Student: The target is a phasin protein from the Rhizobium/Agrobacterium group.

Target sequence: MTEFQDIRIVELSEGESGAAEGPLTTMVLQLSADTPAAWSDAFNETWKGRASVMRRAATACGGTITSACMPYELQSQITEMNKIIAETNAFYRHSVEQAAARQDLELKHLKATLKYD

Starting nanobody, numbered sequentially rather than by an antibody scheme: DVQLVESGGGLVQAGGSLRLSCAASGFTFKYYVMYWGRQAPGKGREWVSGILLGGAITAYASSVKGRFTISRDNAKNTLYLQMNNLKPEDTALYYCAKADIDDDGVLEYWGQGTQVTVSS

Computed backbone of the complex, before any changes:
Amino acid sequence: MTEFQDIRIVELSEGESGAAEGPLTTMVLQLSADTPAAWSDAFNETWKGRASVMRRAATACGGTITSACMPYELQSQITEMNKIIAETNAFYRHSVEQAAARQDLELKHLKATLKYD
Amino acid sequence: DVQLVESGGGLVQAGGSLRLSCAASGFTFKYYVMYWGRQAPGKGREWVSGILLGGAITAYASSVKGRFTISRDNAKNTLYLQMNNLKPEDTALYYCAKADIDDDGVLEYWGQGTQVTVSS
């Protein structure tokens, strides 16, 4: 079983960034891997729940985080994203590690009961 | 000061139910992921369940999924664990934890725990 590798921000996507959203600029940050749906849901729930302190929306989907912000805000946004990414990695890791351990035990029990004759 | 105070433990027969509470103070409860964990005698700590800020997203250890329900009341700064269909294997000290991972690598904060004992 492949273990979950913590997701991290890799770079700003120049090709997907730069579109105007009113006074704001769309910033797309490439992640180290595609995010599982449950990971993205957890990130998005956490960011939304702290919206009063984050100022700008952000959405994780697939392999990116997208936020509309002023260009000079981007470094501050990345700092906050990294905190929530770490929280999301920890939450998701608990879930996948428990599922993997249970599945391994179930396969060992099944293997012990099988007959090949 | 961060404080987490668990309550609601006790002795219960197999198949019974208990509801644990965790009263939180010293931080903005609604901004943090909360966990339940347990430790059986002679064993290491086991993660049991987690819940995100709004309460809609939850996760469970496979050994308790379908029997335990985590919830939170952000207005009362209280975390809950409803435990149904209890088994002797659920006997443990149950504690809540505040997930706090930031730039400084701050460790999760733990309560003192409440004892749950399930008799056969």

Tutor: Every structure and outcome here is a computed prediction, with no laboratory measurement behind it.

Student: The first mutant has phenylalanine in place of the binder's Tyr32 and glycine in place of Leu53. Does binding go up, go down or stay flat?

Tutor: Predicted binding stays about flat, so the starting design is kept. Tyr32, in CDR1, only grazes the target's Arg50, while Leu53, in CDR2, rests against the target's Thr46, Gly49 and Arg50. Neither replacement makes a lasting contact, so those interactions seem dispensable, at least in this combination.

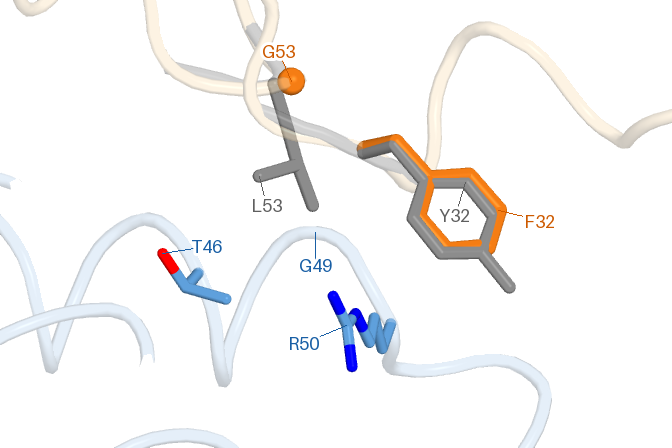
Phenylalanine in place of Tyr32 and glycine in place of Leu53 near the target's Thr46, Gly49 and Arg50, with old side chains gray, new ones orange and target residues blue. Only one of the repeated predictions is pictured each time, with dashes for its possible hydrogen bonds; the text counts only contacts that most of the models share.

Student: How would you describe the impact of valine in place of Gly50?

Tutor: Strongly negative, most likely. The binder's Gly50, in CDR2, lies just within reach of the target's Phe91, and with valine the nanobody has no reliable placement. Glycine has no side chain, so a reasonable inference is that a branched group has no room here.

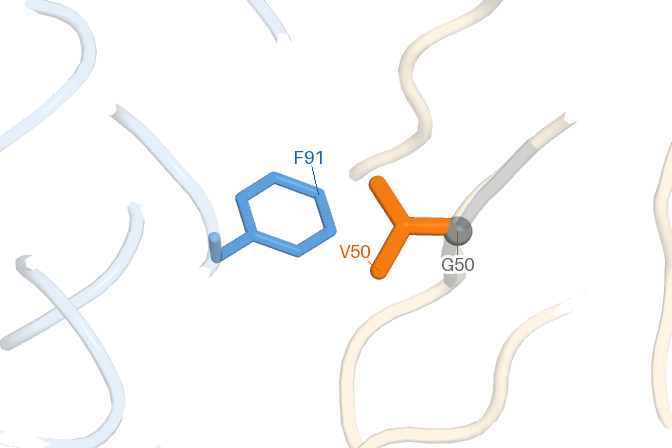
Valine in place of Gly50, overlaid on the earlier design's pose beside the target's Phe91.

Student: Would arginine in place of Leu52, with threonine in place of Leu53, compromise the binder's hold?

Tutor: Yes, the predicted hold is far weaker. Leu52, in CDR2, nestles against the target's Ala42, Glu45 and Phe91, and Leu53 covers the neighboring patch. The mutant has no convincing bound arrangement. Arginine could in principle pair with the target's Glu45, but a long, charged side chain may suit the greasy surroundings poorly. Its effect cannot be separated from the threonine's.

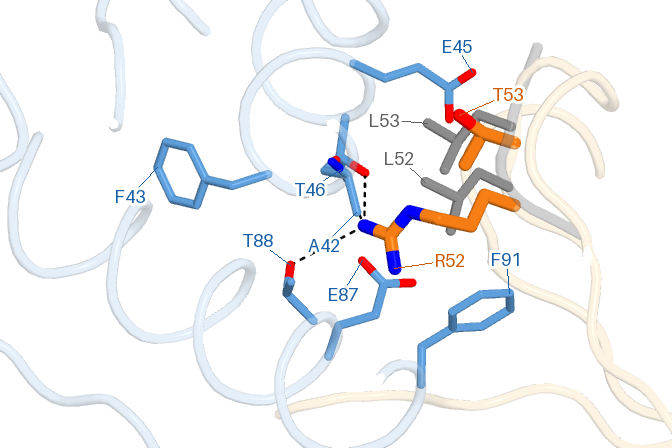
Arginine in place of Leu52 and threonine in place of Leu53, with the target's Ala42, Glu45, Thr46 and Phe91.

Student: Does tryptophan in place of Ile57, together with valine in place of Asp103, weaken binding?

Tutor: Yes, it is predicted to weaken it greatly. Ile57, in CDR2, fits against the target's Asp41, Glu45 and Phe91, whereas Asp103, in CDR3, has no consistent partner on the target. The mutant's position is uncertain. The bulky tryptophan is the more obvious suspect, although valine could also disturb CDR3.

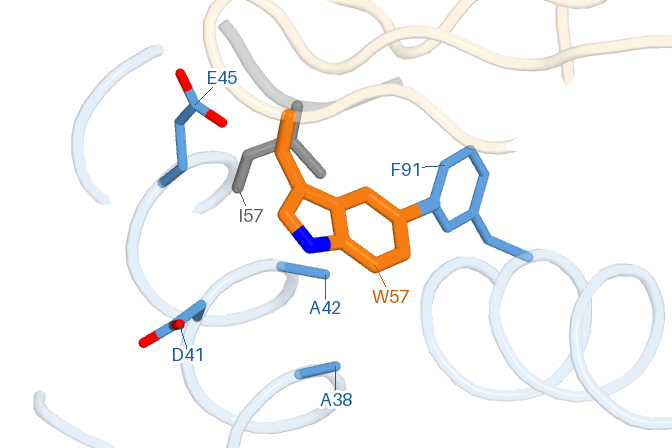
Tryptophan in place of Ile57, near the target's Asp41, Ala42, Glu45 and Phe91.

Student: Evaluate the effect on affinity of phenylalanine in place of Tyr31 and proline in place of Tyr32.

Tutor: Predicted affinity decreases. Tyr31, in CDR1, leans on the target's Arg50, makes a backbone hydrogen bond to it, and also hydrogen bonds to the target's Ser52. Tyr32 hardly reaches the target. No dependable complex emerges for the mutant. Phenylalanine lacks the hydroxyl and proline constrains the backbone, so either might unsettle this loop's contacts.

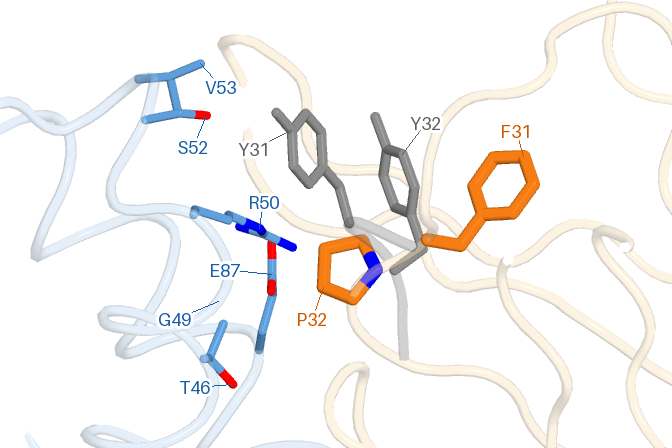
Phenylalanine in place of Tyr31 and proline in place of Tyr32, overlaid on the earlier pose near the target's Arg50, Ser52 and Glu87.

Student: Up, down or flat: what happens with tryptophan in place of Ile51 and lysine in place of Ile101?

Tutor: Computed binding goes far down. Ile51, in CDR2, only brushes the target's Phe91, while Ile101, in CDR3, sits on a target helix at Ala86 and Glu87. The mutant cannot be placed with confidence. Tryptophan may crowd the nanobody's own structure, or lysine may pack less well than a compact hydrophobic residue.

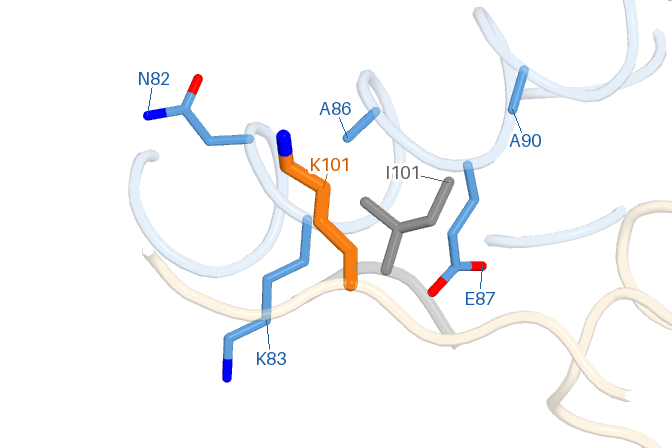
Lysine in place of Ile101, overlaid on the earlier pose by the target's Lys83, Ala86, Glu87 and Ala90.

Student: What is the impact of aspartate in place of Ile51 and phenylalanine in place of Leu52?

Tutor: Very negative, most likely. Leu52's fit against the target's Ala42, Glu45 and Phe91 gives way to an uncertain arrangement. Phenylalanine is still hydrophobic but may be the wrong shape, and aspartate puts a charge where Ile51 may support the fold. Either could be responsible.

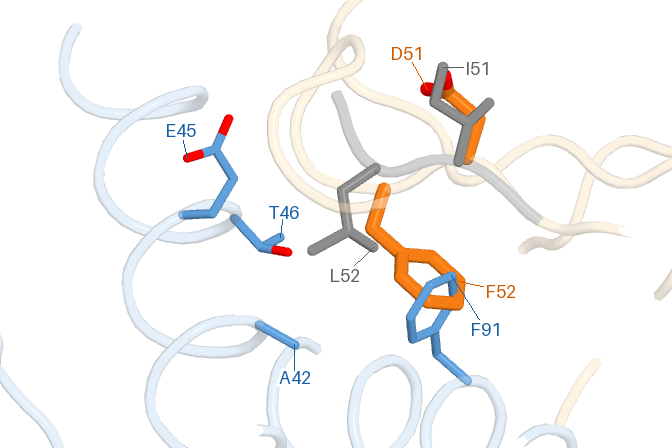
Aspartate in place of Ile51 and phenylalanine in place of Leu52, overlaid on the earlier pose with the target's Ala42, Glu45 and Phe91.

Student: Would tyrosine in place of Gly50 and glutamate in place of Asp103 loosen the hold?

Tutor: Yes, severely, according to the prediction, which yields no trustworthy complex. Glutamate is a conservative change at a position without steady target contact. Tyrosine, however, adds a large ring beside the target's Phe91. As with valine at the binder's position 50, crowding is a plausible cause.

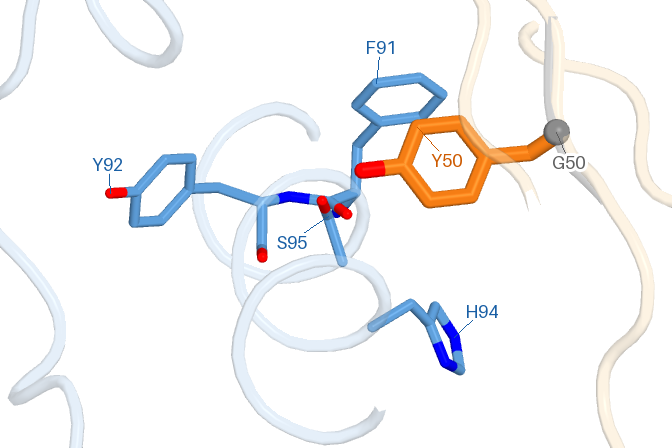
Tyrosine in place of Gly50, overlaid on the earlier pose near the target's Phe91, His94 and Ser95.

Student: Does alanine in place of Leu53 weaken binding?

Tutor: Yes, modelled binding is weaker. Alanine removes most of the side chain that meets the target's Thr46, Gly49 and Arg50, and the docking becomes unclear. Yet glycine here is tolerated alongside phenylalanine in place of Tyr32, so lost packing alone does not explain the result.

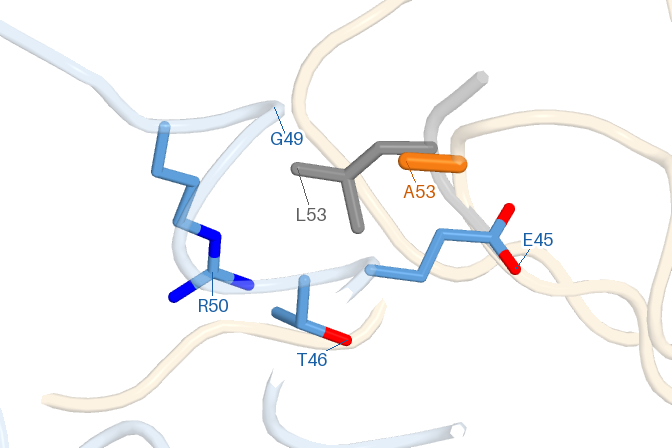
Alanine in place of Leu53, facing the target's Thr46, Gly49 and Arg50.

Student: How do you evaluate serine in place of Ala99 with valine in place of Ile101?

Tutor: Predicted affinity increases, and this becomes the best design so far, with both mutations carried forward. Val101 keeps the isoleucine's contacts with the target's Ala86 and Glu87 and adds its Lys83. The binder's Val106 now meets the target's Ala86 too, while Leu53 loses touch with the target's Arg50. Neither Ala99 nor Ser99 steadily contacts the target. CDR3 may settle better against the helix, but neither mutation can take the credit alone.

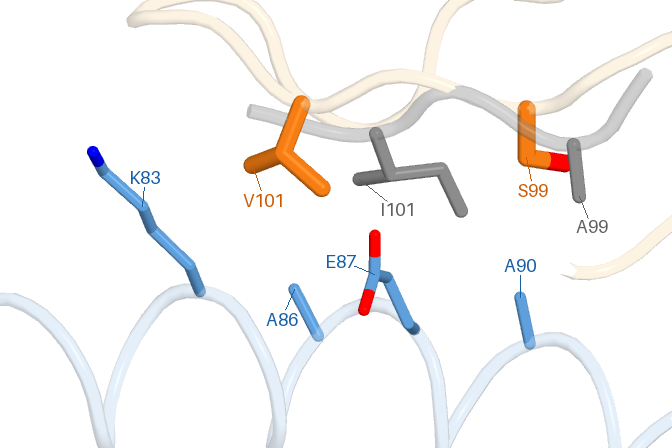
Serine in place of Ala99 and valine in place of Ile101, with the target's Lys83, Ala86, Glu87 and Ala90.

Student: On that design, does leucine in place of both Ile51 and Ile57 send binding up or down, or leave it flat?

Tutor: Far down, in the prediction. Ile57 lies against the target's Asp41, Glu45 and Phe91, with Ile51 at the fringe of that ring, and the mutant has no well-defined placement. Leucine matches isoleucine in size and greasiness but branches differently, which suggests that shape matters at one or both positions.

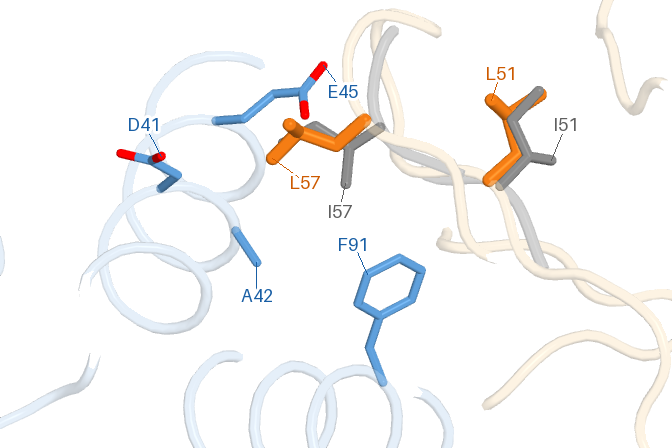
Leucine in place of Ile51 and Ile57, near the target's Asp41, Glu45 and Phe91.

Student: How would you describe the impact of glycine in place of Leu53 and valine in place of Ile57?

Tutor: Negative, most likely, relative to the best design so far. Gly53 gives up the target's Thr46 and Gly49, and Val57 keeps the target's Glu45 and Phe91 but no longer reaches Asp41. The binder's Ala56 gains a backbone hydrogen bond to that Glu45, apparently too little to compensate. Since Gly53 is tolerated in another mutant, the shorter Val57 may matter more, though the backgrounds differ.

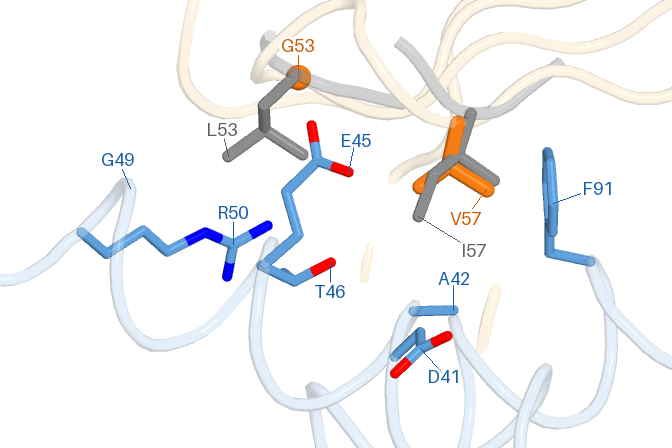
Glycine in place of Leu53 and valine in place of Ile57, with the target's Asp41, Glu45, Thr46, Gly49 and Phe91.

Student: Would aspartate in place of Tyr31 and serine in place of Gly54 compromise the hold?

Tutor: Unlikely; the predicted hold stays about the same, and neither mutation is kept. Asp31 preserves the backbone hydrogen bond to the target's Arg50 but loses the tyrosine's packing there. Ser54, in CDR2, preserves the backbone bond to the target's Glu45 and adds another hydrogen bond to it. The loss and gain may cancel, or both may be minor.

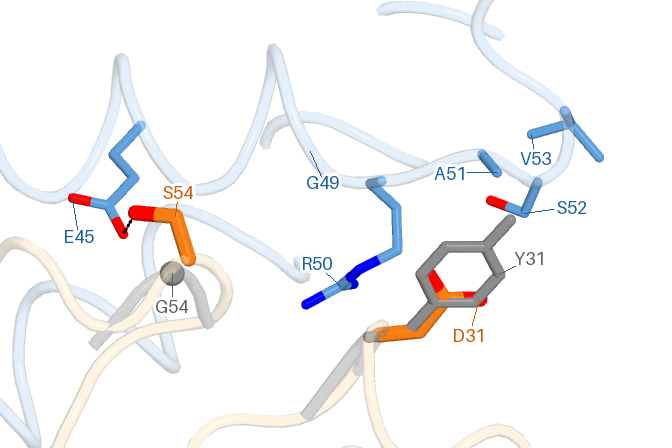
Aspartate in place of Tyr31 and serine in place of Gly54, near the target's Glu45, Arg50 and Ser52.

Student: Does glutamine in place of Gly50, with isoleucine in place of Leu52, weaken binding?

Tutor: Yes, a large loss is predicted. Both original residues border the target's Phe91, and the mutant finds no reliable way to sit on the target. Glutamine fits the crowding explanation offered for valine and tyrosine, although isoleucine might also spoil the fit against the target's Ala42 and Glu45.

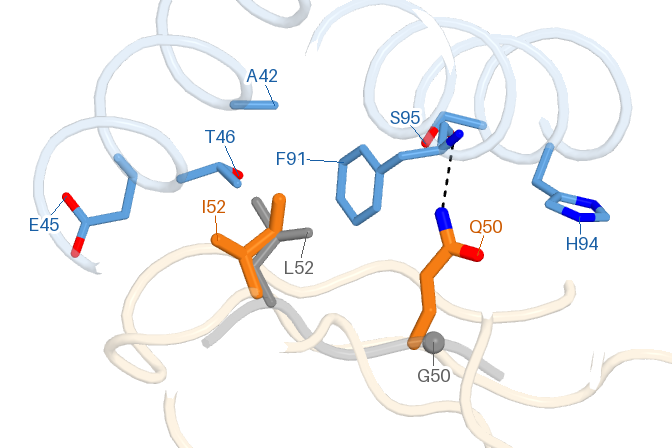
Glutamine in place of Gly50 and isoleucine in place of Leu52, with the target's Ala42, Glu45, Phe91 and His94.

Student: Evaluate the effect of glutamate in place of Tyr31 and tyrosine in place of Glu108.

Tutor: Computed affinity increases, so both join the best design so far. Glu31 keeps the backbone bond to the target's Arg50 and shifts its packing to the target's Ala51. In CDR3, Tyr108 skims the target's Ala90 and His94, where Glu108 has no stable contact. Elsewhere, the binder's Leu53 and Ser62 gain backbone hydrogen bonds to the target's Glu45 and Arg102, respectively, and its Ala61 meets the target's Gln98. This hints at a small resettling of the whole binder, which cannot be assigned to either mutation.

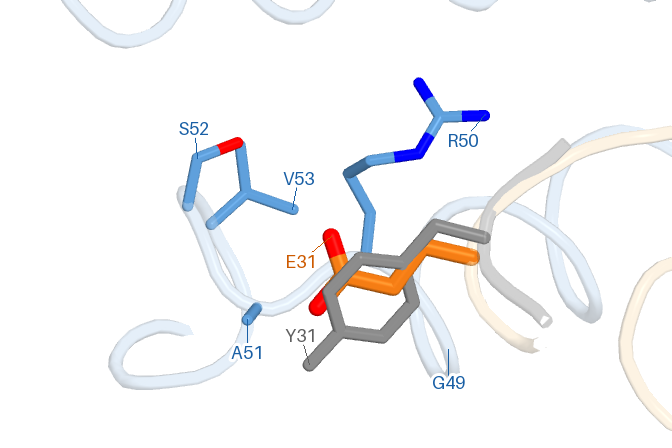
Glutamate in place of Tyr31, beside the target's Arg50, Ala51 and Ser52.

Student: Up, down or flat: how does glutamate in place of Tyr32 affect binding?

Tutor: Predicted binding goes up, and the mutation is kept. Tyr32 has no persistent target contact in the preceding design, whereas Glu32 forms a salt bridge with the target's Arg50. The binder's Glu31 moves its packing from the target's Ala51 to Arg50, and Ser99 gains a hydrogen bond to the target's Glu87. Glu32 also lies near that negatively charged Glu87, but the new interactions appear to outweigh any repulsion.

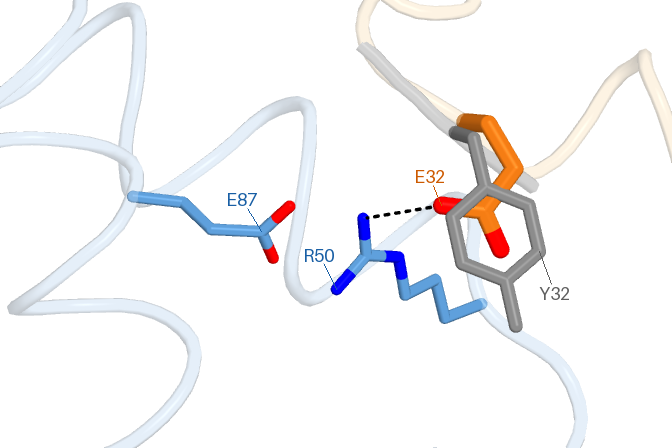
Glutamate in place of Tyr32, with the target's Arg50 and Glu87.

Student: Which design comes out best overall?

Tutor: The one carrying Glu31, Glu32, Ser99, Val101 and Tyr108. It is predicted to bind far better than the start, though its modelled interface is only moderately certain.

Its sequence is: DVQLVESGGGLVQAGGSLRLSCAASGFTFKEEVMYWGRQAPGKGREWVSGILLGGAITAYASSVKGRFTISRDNAKNTLYLQMNNLKPEDTALYYCAKSDVDDDGVLYYWGQGTQVTVSS

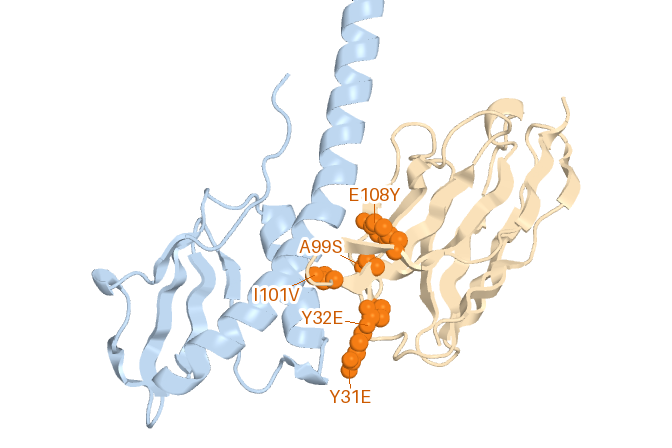
The whole final complex, with the target pale blue, the binder pale orange and side chains that differ from the start as orange spheres.

Student: What does this target want from a binder?

Tutor: The predictions favor a closely fitted hydrophobic surface around the target's Phe91, built from the binder's Val33, Tyr35, Leu52, Ile57 and Ala59. Beside it, the framework's Trp47, Ala61 and Ser62 follow the target helix along His94, Gln98 and Arg102. In CDR3, compact valines at 101 and 106 suit the patch around the target's Ala86, with Ser99 offering a hydrogen bond to the target's Glu87. In CDR1, a backbone bond from position 31 and a glutamate at 32 suit the target's Arg50. That glutamate is the only gain traced to a single mutation.

The predictions also favor leaving CDR2's Gly50, Ile51, Leu52 and Ile57 alone. Every mutant that adds a side chain at 50 fares far worse, and every one that alters 51, 52 or 57 loses ground, although those always carry two mutations. Shrinking Leu53 gives mixed results and no gain, and proline at 32 is suspect. Above all, avoid added bulk, charge or altered branching around the target's Phe91.